A nanobody against FlaR, one substitution at a time

The surface we are looking at is a helix rich in acidic residues, a short strand beside it, and a hydrophobic patch formed by the two. It belongs to the DNA topology modulation protein FlaR from Bifidobacterium, and our binder is a nanobody. Every structure and binding outcome here is computed, and none has been tested by experiment.

Here is the target: MTTIAKEAKRIAILGYSGSGKSTLARKLASDRSLPLVYLDTLHWLPHWQERSHDEASAMMDEFLDTHNSWVIEGNYRNISFERRMNEADCIIILNVNRLICLRRVLLRRLKYRNTNRPDMTVGCNDKIDAEFLAWLLWRGRSRSRAALYRSLAHRFQGKCVTL

And here is the starting nanobody: QGQLVESGGGLVQPGGSLRLSCADAGSTSSPGMMAWYRQAPGKERELVARIRRNGRTYYADFVKGRFTISRDNAKSTLYLQMNSLKPEDTAMYYCARFAFGVTGIYLYWGQGTRVTVSA

Predicted starting complex, target first:
């Protein structure tokens, strides 16, 4: 990414589902030899059961206490969010068009047919139905989430990049 | 990384006590966050107690006051002192270590030790 500081070693990546945040996270982690965390793997247990917020935050805090470099991708505000944002060297927000996100989600479903995604808990496969499409195109792009991204861009303008 | 080996389970009468141990054999890293989970037949695995690297502890509501989690860093051993045991405490108890790999945070589980509380 042409605007991402080459020296950044603590990178937070946010963005809508299907925006490519997992792909970017893998590339940055690989290119810079950084530990990588997908927040979905902390939030979700197998079969779409939710891990308690307290447990997920304890796991994240333990990781942050023991690592001085990382790539963390995900939006979850209930998983040590303020700490992640404050300690990040760089915050990347992927604000990608919903139709592009839809295309990417469909391609991802084909790529991982009958297998597990590398960025999601084992046992939590993508399922494309009307509810999921409504979430992807409208509900998952709520006004409050858009306001969060604008707030972060303003609050952290020295280290936040919107792509 | 190293194997987790639980011990100390067994059959006990209601009101009795057991002390579970979890040896972290083969580990060379500093102690990190560890936990005890349990799974009763037909139920989901659930957190019992957790201890963080800094020593801070957490207990599930159903355990409060009866169990104590502790760790001996010199022996790389995690303990669960279980007092005032009840029949509903009957379960397979698992030791877990939080591990960090290239692609994320994982729970590394032991084989488990069975605790049976029966009148």
């Amino acid at each position: 990414m042409t605007t991402i500081a080459k020296e950044a070693k603590r990178i937070a990546i946010l963005g809508y589902s299907g925006s490519g945040k997992s792909t970017l996270a893998r590339k940055l982690a690989s290119d810079r030899s950084l530990p990588l965390v997908y927040l979905d793997t902390l939030h979700w247990l197998p079969h779409w059961q939710e891990r308690s917020h307290d447990e997920a935050s304890a796991m994240m805090d333990e990781f942050l206490d023991t690592h001085n470099s990382w790539v963390i991708e995900g939006n979850y505000r209930n998983i040590s969010f303020e700490r992640r944002m404050n300690e990040a060297d760089c915050i990347i927000i992927l604000n990608v068009n919903r139709l592009i996100c839809l295309r990417r989600v469909l391609l991802r479903r084909l790529k991982y047919r009958n297998t597990n995604r590398p960025d999601m808990t084992v046992g939590c496969n993508d399922k494309i139905d009307a509810e999921f499409l409504a979430w992807l195109l409208w509900r998952g792009r709520s006004r409050s989430r858009a306001a969060l991204y604008r707030s972060l861009a303003h609050r952290f303008q020295g280290k936040c990049v919107t792509l | 990384q190293g194997q987790l080996v639980e011990s100390g389970g067994g059959l006990v009468q209601p009101g009795g006590s057991l002390r579970l141990s979890c040896a972290d054999a083969g580990s060379t890293s500093s102690p990190g966050m560890m936990a005890w989970y349990r799974q009763a037949p037909g139920k989901e695995r659930e957190l019992v107690a957790r201890i963080r690297r800094n020593g801070r502890t957490y207990y599930a509501d159903f355990v409060k006051g009866r169990f104590t989690i502790s760790r001996d860093n010199a022996k790389s051993t995690l303990y669960l002192q279980m007092n005032s045991l009840k029949p509903e405490d009957t379960a397979m108890y698992y030791c877990a270590r939080f591990a960090f790999g290239v692609t994320g945070i994982y729970l590394y589980w032991g084989q488990g030790t069975r605790v049976t509380v029966s009148a």

Numbering runs sequentially along each chain, without an antibody scheme. The nanobody's CDR1 and CDR2 face the helix, while CDR3 lies along the strand and over the hydrophobic patch. We compare each mutant with the working design, meaning the best so far.

We begin in CDR3 with T103->G, which is predicted to improve binding. The threonine only grazes target L36 and Y38, whereas the glycine makes a backbone-to-backbone hydrogen bond with Y38. Nearby, binder I105 gains contact with target M60, and binder V102 gives up its backbone bond to target L36. The loop seems to settle differently against the strand, and we carry G103 forward.

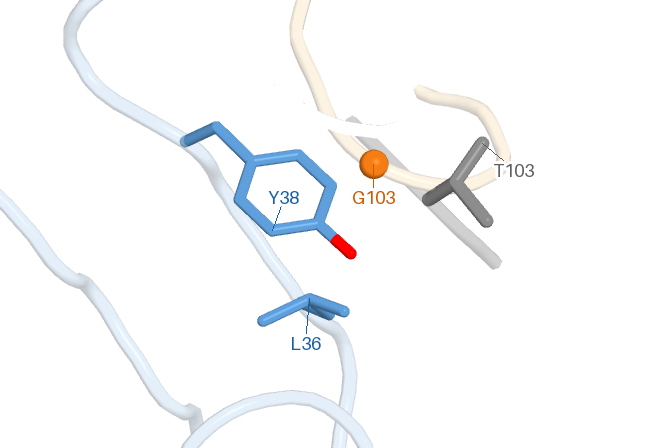
T103->G beside target L36 and Y38, with the old side chain in gray, the new in orange and target residues in blue. Throughout, dashed lines are the polar contacts of just the one model drawn; a bond that most other predictions lack is treated as absent in the text.

In CDR1, M33->P is predicted to impair binding severely. The methionine rests against target A58, M59 and E62, and its backbone hydrogen-bonds to E62. With proline, the nanobody cannot be placed reliably. Proline lacks an amide hydrogen and restricts the backbone, so it plausibly disrupts both the bond and the packing. We keep M33.

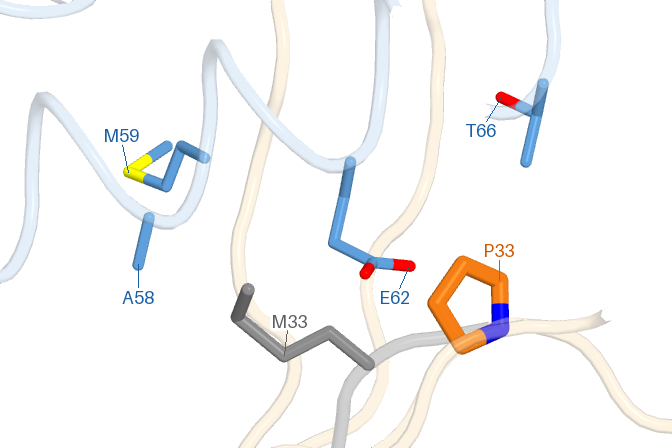
M33->P with target A58, M59, E62 and T66.

With I105->F in CDR3, predicted binding is greatly impaired. The isoleucine nestles among target V37, L42, M59, M60 and F63. Phenylalanine loses V37 and M60, and the salt bridge from binder R50 to target D54 disappears too. A rigid ring probably fits this patch poorly and shifts the nanobody, so I105 stays.

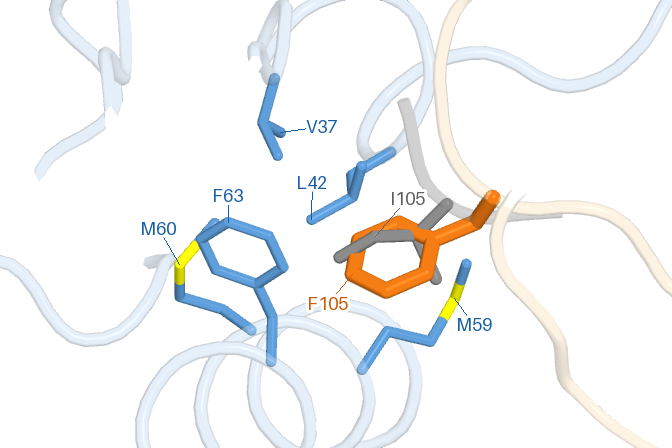
I105->F among target V37, L42, M59, M60 and F63.

Over in CDR2, R52->H sharply impairs modelled binding. The arginine lies against target D61 and E62, hydrogen-bonds to the D61 backbone, and forms salt bridges with E62 and D65. The histidine mutant gives no trustworthy arrangement of the complex, so we cannot tell whether lost contacts or histidine itself is responsible. We retain R52.

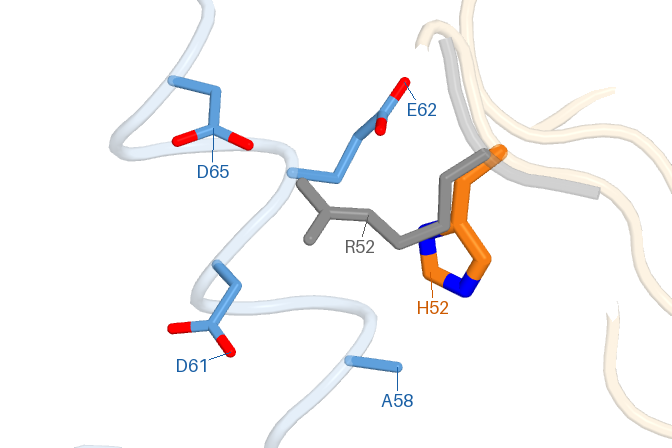
R52->H with target A58, D61, E62 and D65.

Next door, R53->S is expected to improve binding. The arginine holds target E62 only through its backbone. Serine preserves that hydrogen bond and adds another from its hydroxyl. The gain could come from that bond or simply from removing a long, charged side chain that has no salt-bridge partner. S53 joins the working design.

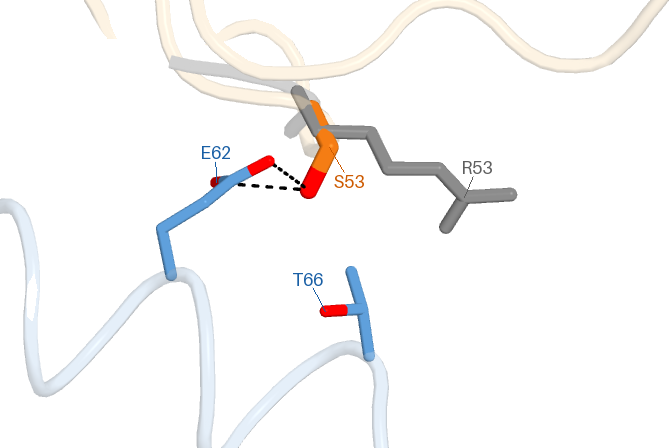
R53->S near target E62 and T66.

Back in CDR3, G101->I leaves predicted binding about the same. The glycine just brushes target L36, and the isoleucine finds no lasting partner. Extra hydrophobic surface presumably earns nothing unless it is buried, and G101 remains.

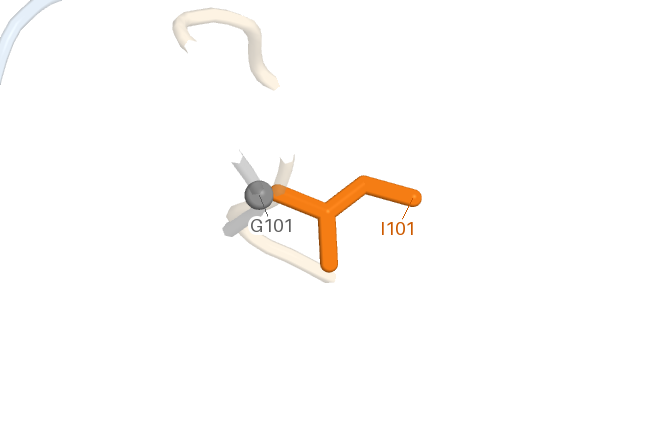
G101->I, with no target residue close enough to be drawn.

L107->I, also in CDR3, makes little difference to computed binding. The leucine leans on target M59, while its isomer has no consistent contact with the target. That suggests a modest role for this packing, and we stay with leucine.

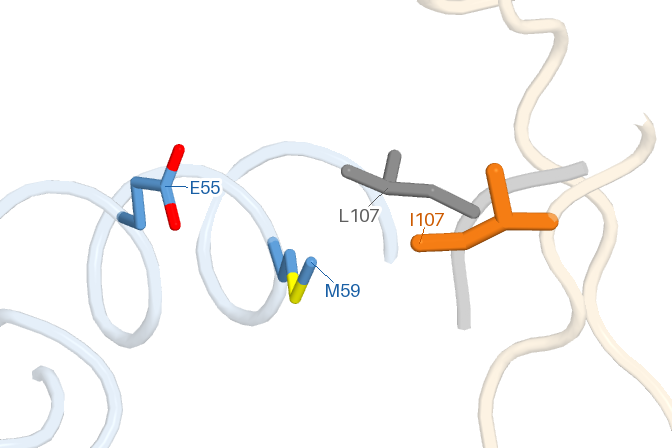
L107->I near target E55 and M59.

Now take G103->I, for which predicted binding is essentially unchanged. In the working design, the glycine pairs its backbone with those of target L36 and Y38. Isoleucine packs against these residues instead, and binder V102 recovers its backbone bond to L36. Apparently the loop has alternative ways to hold the strand, and a side chain can be accommodated here. We keep G103.

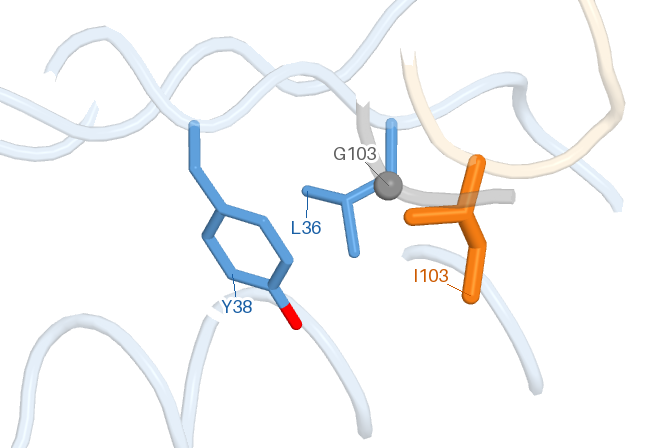
G103->I beside target L36 and Y38.

The substitution L107->Y is predicted neither to improve nor to impair binding. Tyrosine maintains leucine's contact with target M59 and adds a hydrogen bond to target E55. A bond that competes with water may bring little net benefit, and L107 stays.

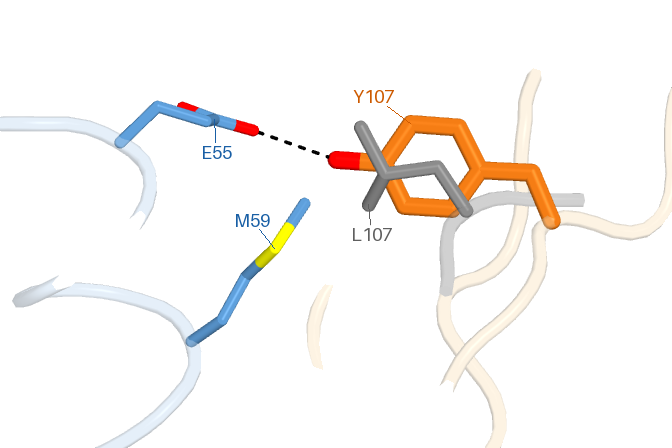
L107->Y near target E55 and M59.

Near the start of CDR3, F98->V improves predicted binding. The phenylalanine presses on target M59, E62 and F63, while valine hardly reaches M59 and E62. Binder M33 also loses its contact with M59, but the backbone of binder G103 gains a hydrogen bond to target T41. Perhaps the smaller side chain lets CDR3 seat itself better, outweighing the lost packing. We carry V98 forward.

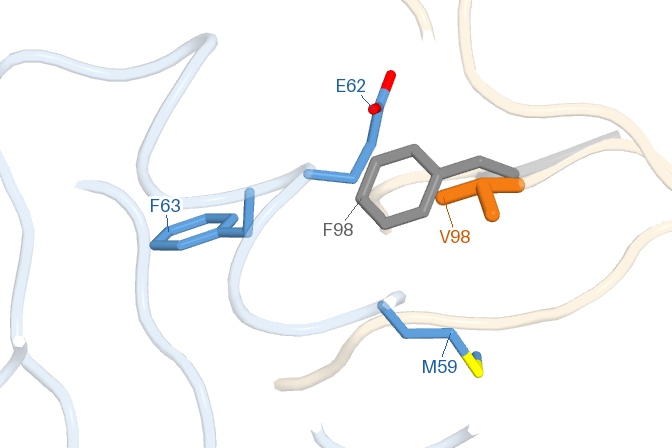
F98->V with target M59, E62 and F63.

For R50->H in CDR2, modelled binding holds level. The arginine forms a salt bridge with target D54 and sits against A58, whereas histidine merely skims A58. Binder M33 regains contact with target M59. The salt bridge appears dispensable, though we keep R50.

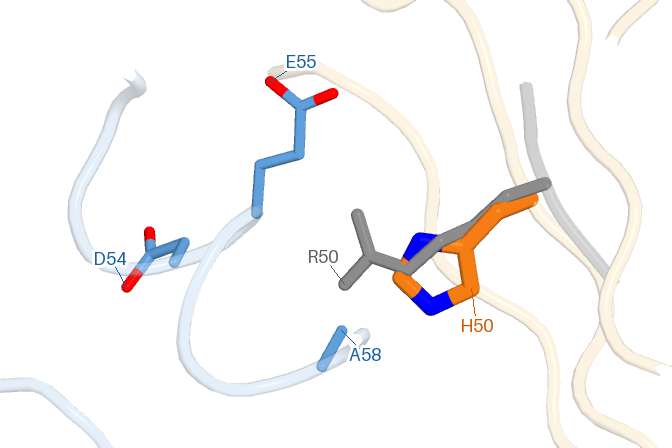
R50->H near target D54, E55 and A58.

S53->Y has no appreciable effect on predicted binding. Serine's side-chain bond to target E62 goes, the backbone bond survives, and the ring lies against target E62, D65 and T66. Binder M33 again reaches target M59. New packing may offset the missing bond, and S53 stays.

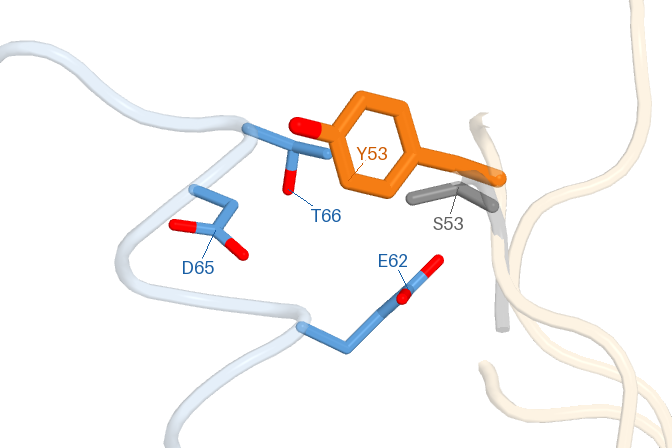
S53->Y with target E62, D65 and T66.

With F100->I in CDR3, expected binding is much as before. The phenylalanine covers target E62, F63 and H67. Isoleucine retains F63 and H67, and binder M33 picks up target M59. An aliphatic side chain seems to serve about as well as a ring here. The working design keeps F100.

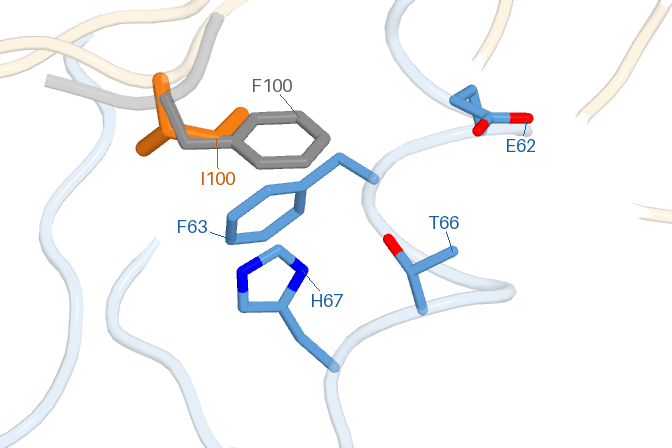
F100->I with target E62, F63, T66 and H67.

Computed binding scarcely moves with S53->M. Methionine cannot make serine's hydroxyl bond, but it keeps the backbone bond to target E62 and touches target T66, while binder M33 meets target M59. Since serine, tyrosine and methionine fare alike, the earlier gain may owe more to removing arginine than to serine itself. We leave S53 in place.

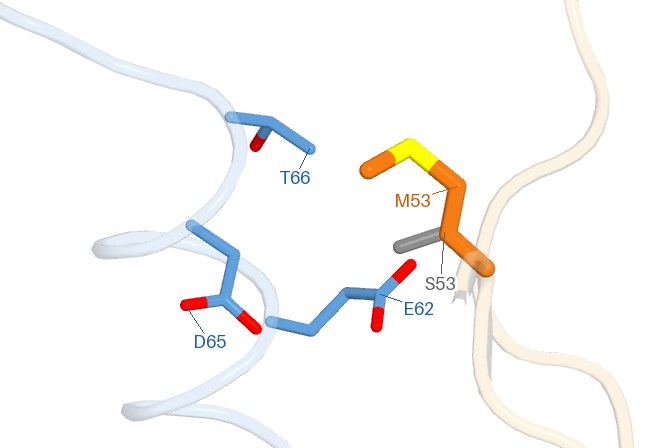
S53->M near target E62, D65 and T66.

R52->D reverses a charge and leaves predicted binding about where it is. The arginine's salt bridges with target E62 and D65 vanish, along with its hold on D61, and the aspartate sits near the like-charged D65. Meanwhile, binder N54 gains a hydrogen bond to D65, and binder M33 contacts target M59, which may compensate. Positive charge is evidently not required here, and the contacts do not explain why histidine fares so much worse. R52 remains.

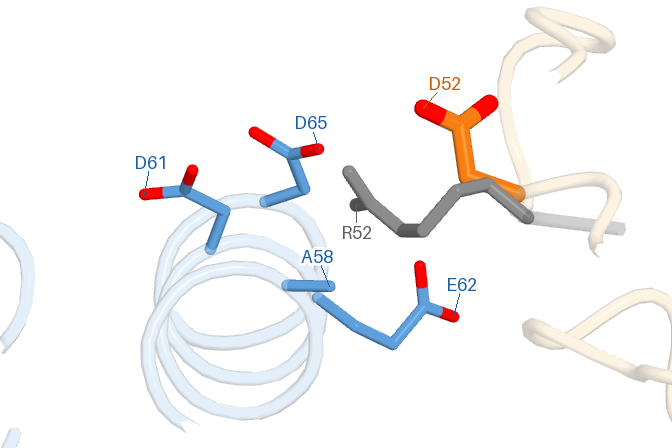
R52->D with target A58, D61, E62 and D65.

Trimming CDR2 with Y58->A is neutral for modelled binding. In the working design, the tyrosine makes only glancing contact with target D54, and alanine makes none that persists. There seems little to lose, and the working design is unchanged.

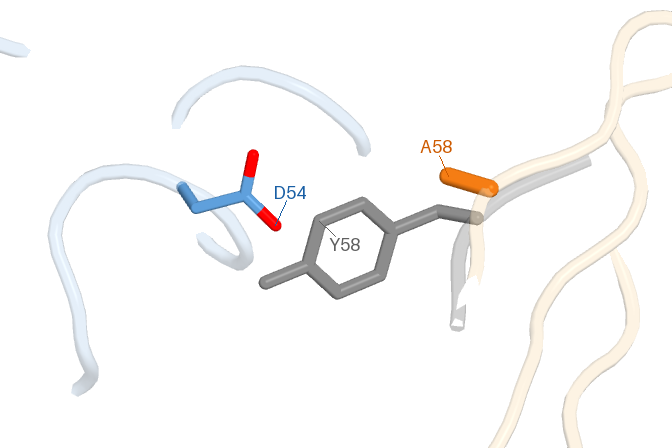
Y58->A near target D54.

Returning to CDR3, I105->M is predicted to impair binding. Methionine keeps isoleucine's contacts with target L42, M59, M60 and F63 but misses V37. Binder G103 loses its bond to target T41, and binder L107 comes away from M59, although binder M33 gains that contact. Both replacements for I105 lose V37, suggesting that isoleucine's branched shape suits the space between strand and helix. We keep I105.

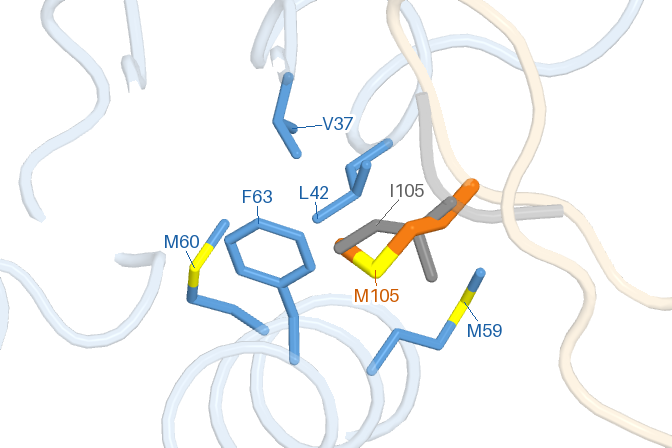
I105->M among target V37, L42, M59, M60 and F63.

The best design overall combines T103->G, R53->S and F98->V. Its predicted binding is far better than that of the start, and its interface is modelled with confidence.

Here is its sequence: QGQLVESGGGLVQPGGSLRLSCADAGSTSSPGMMAWYRQAPGKERELVARIRSNGRTYYADFVKGRFTISRDNAKSTLYLQMNSLKPEDTAMYYCARVAFGVGGIYLYWGQGTRVTVSA

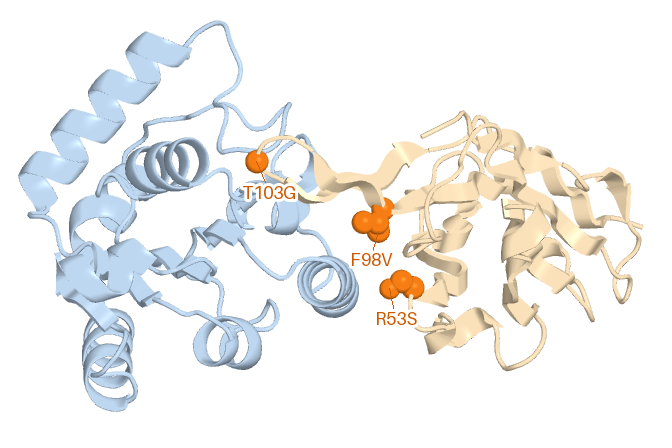
The whole final complex, with the target in pale blue, the binder in pale orange and the side chains that differ from the start as orange spheres.

So what does FlaR want from a binder? At the hydrophobic patch, the predictions favor isoleucine at binder position 105, supported by a hydrophobic residue at 100 and by valine over phenylalanine at 98. Along the strand, they favor backbone pairing of binder G103 and G104 with target L36, with G103 also bonding to Y38, though isoleucine at 103 does about as well.

On the helix, they favor binder M33 and backbone hydrogen bonds from positions 33 and 53 to target E62, with an uncharged serine, tyrosine or methionine at 53. Binder R50 and R52 pair with the target's acidic residues, but each charge can be given up individually, and positions 58, 101 and 107 tolerate the substitutions tried. The predictions argue against proline at 33, histidine at 52, and phenylalanine or methionine at 105.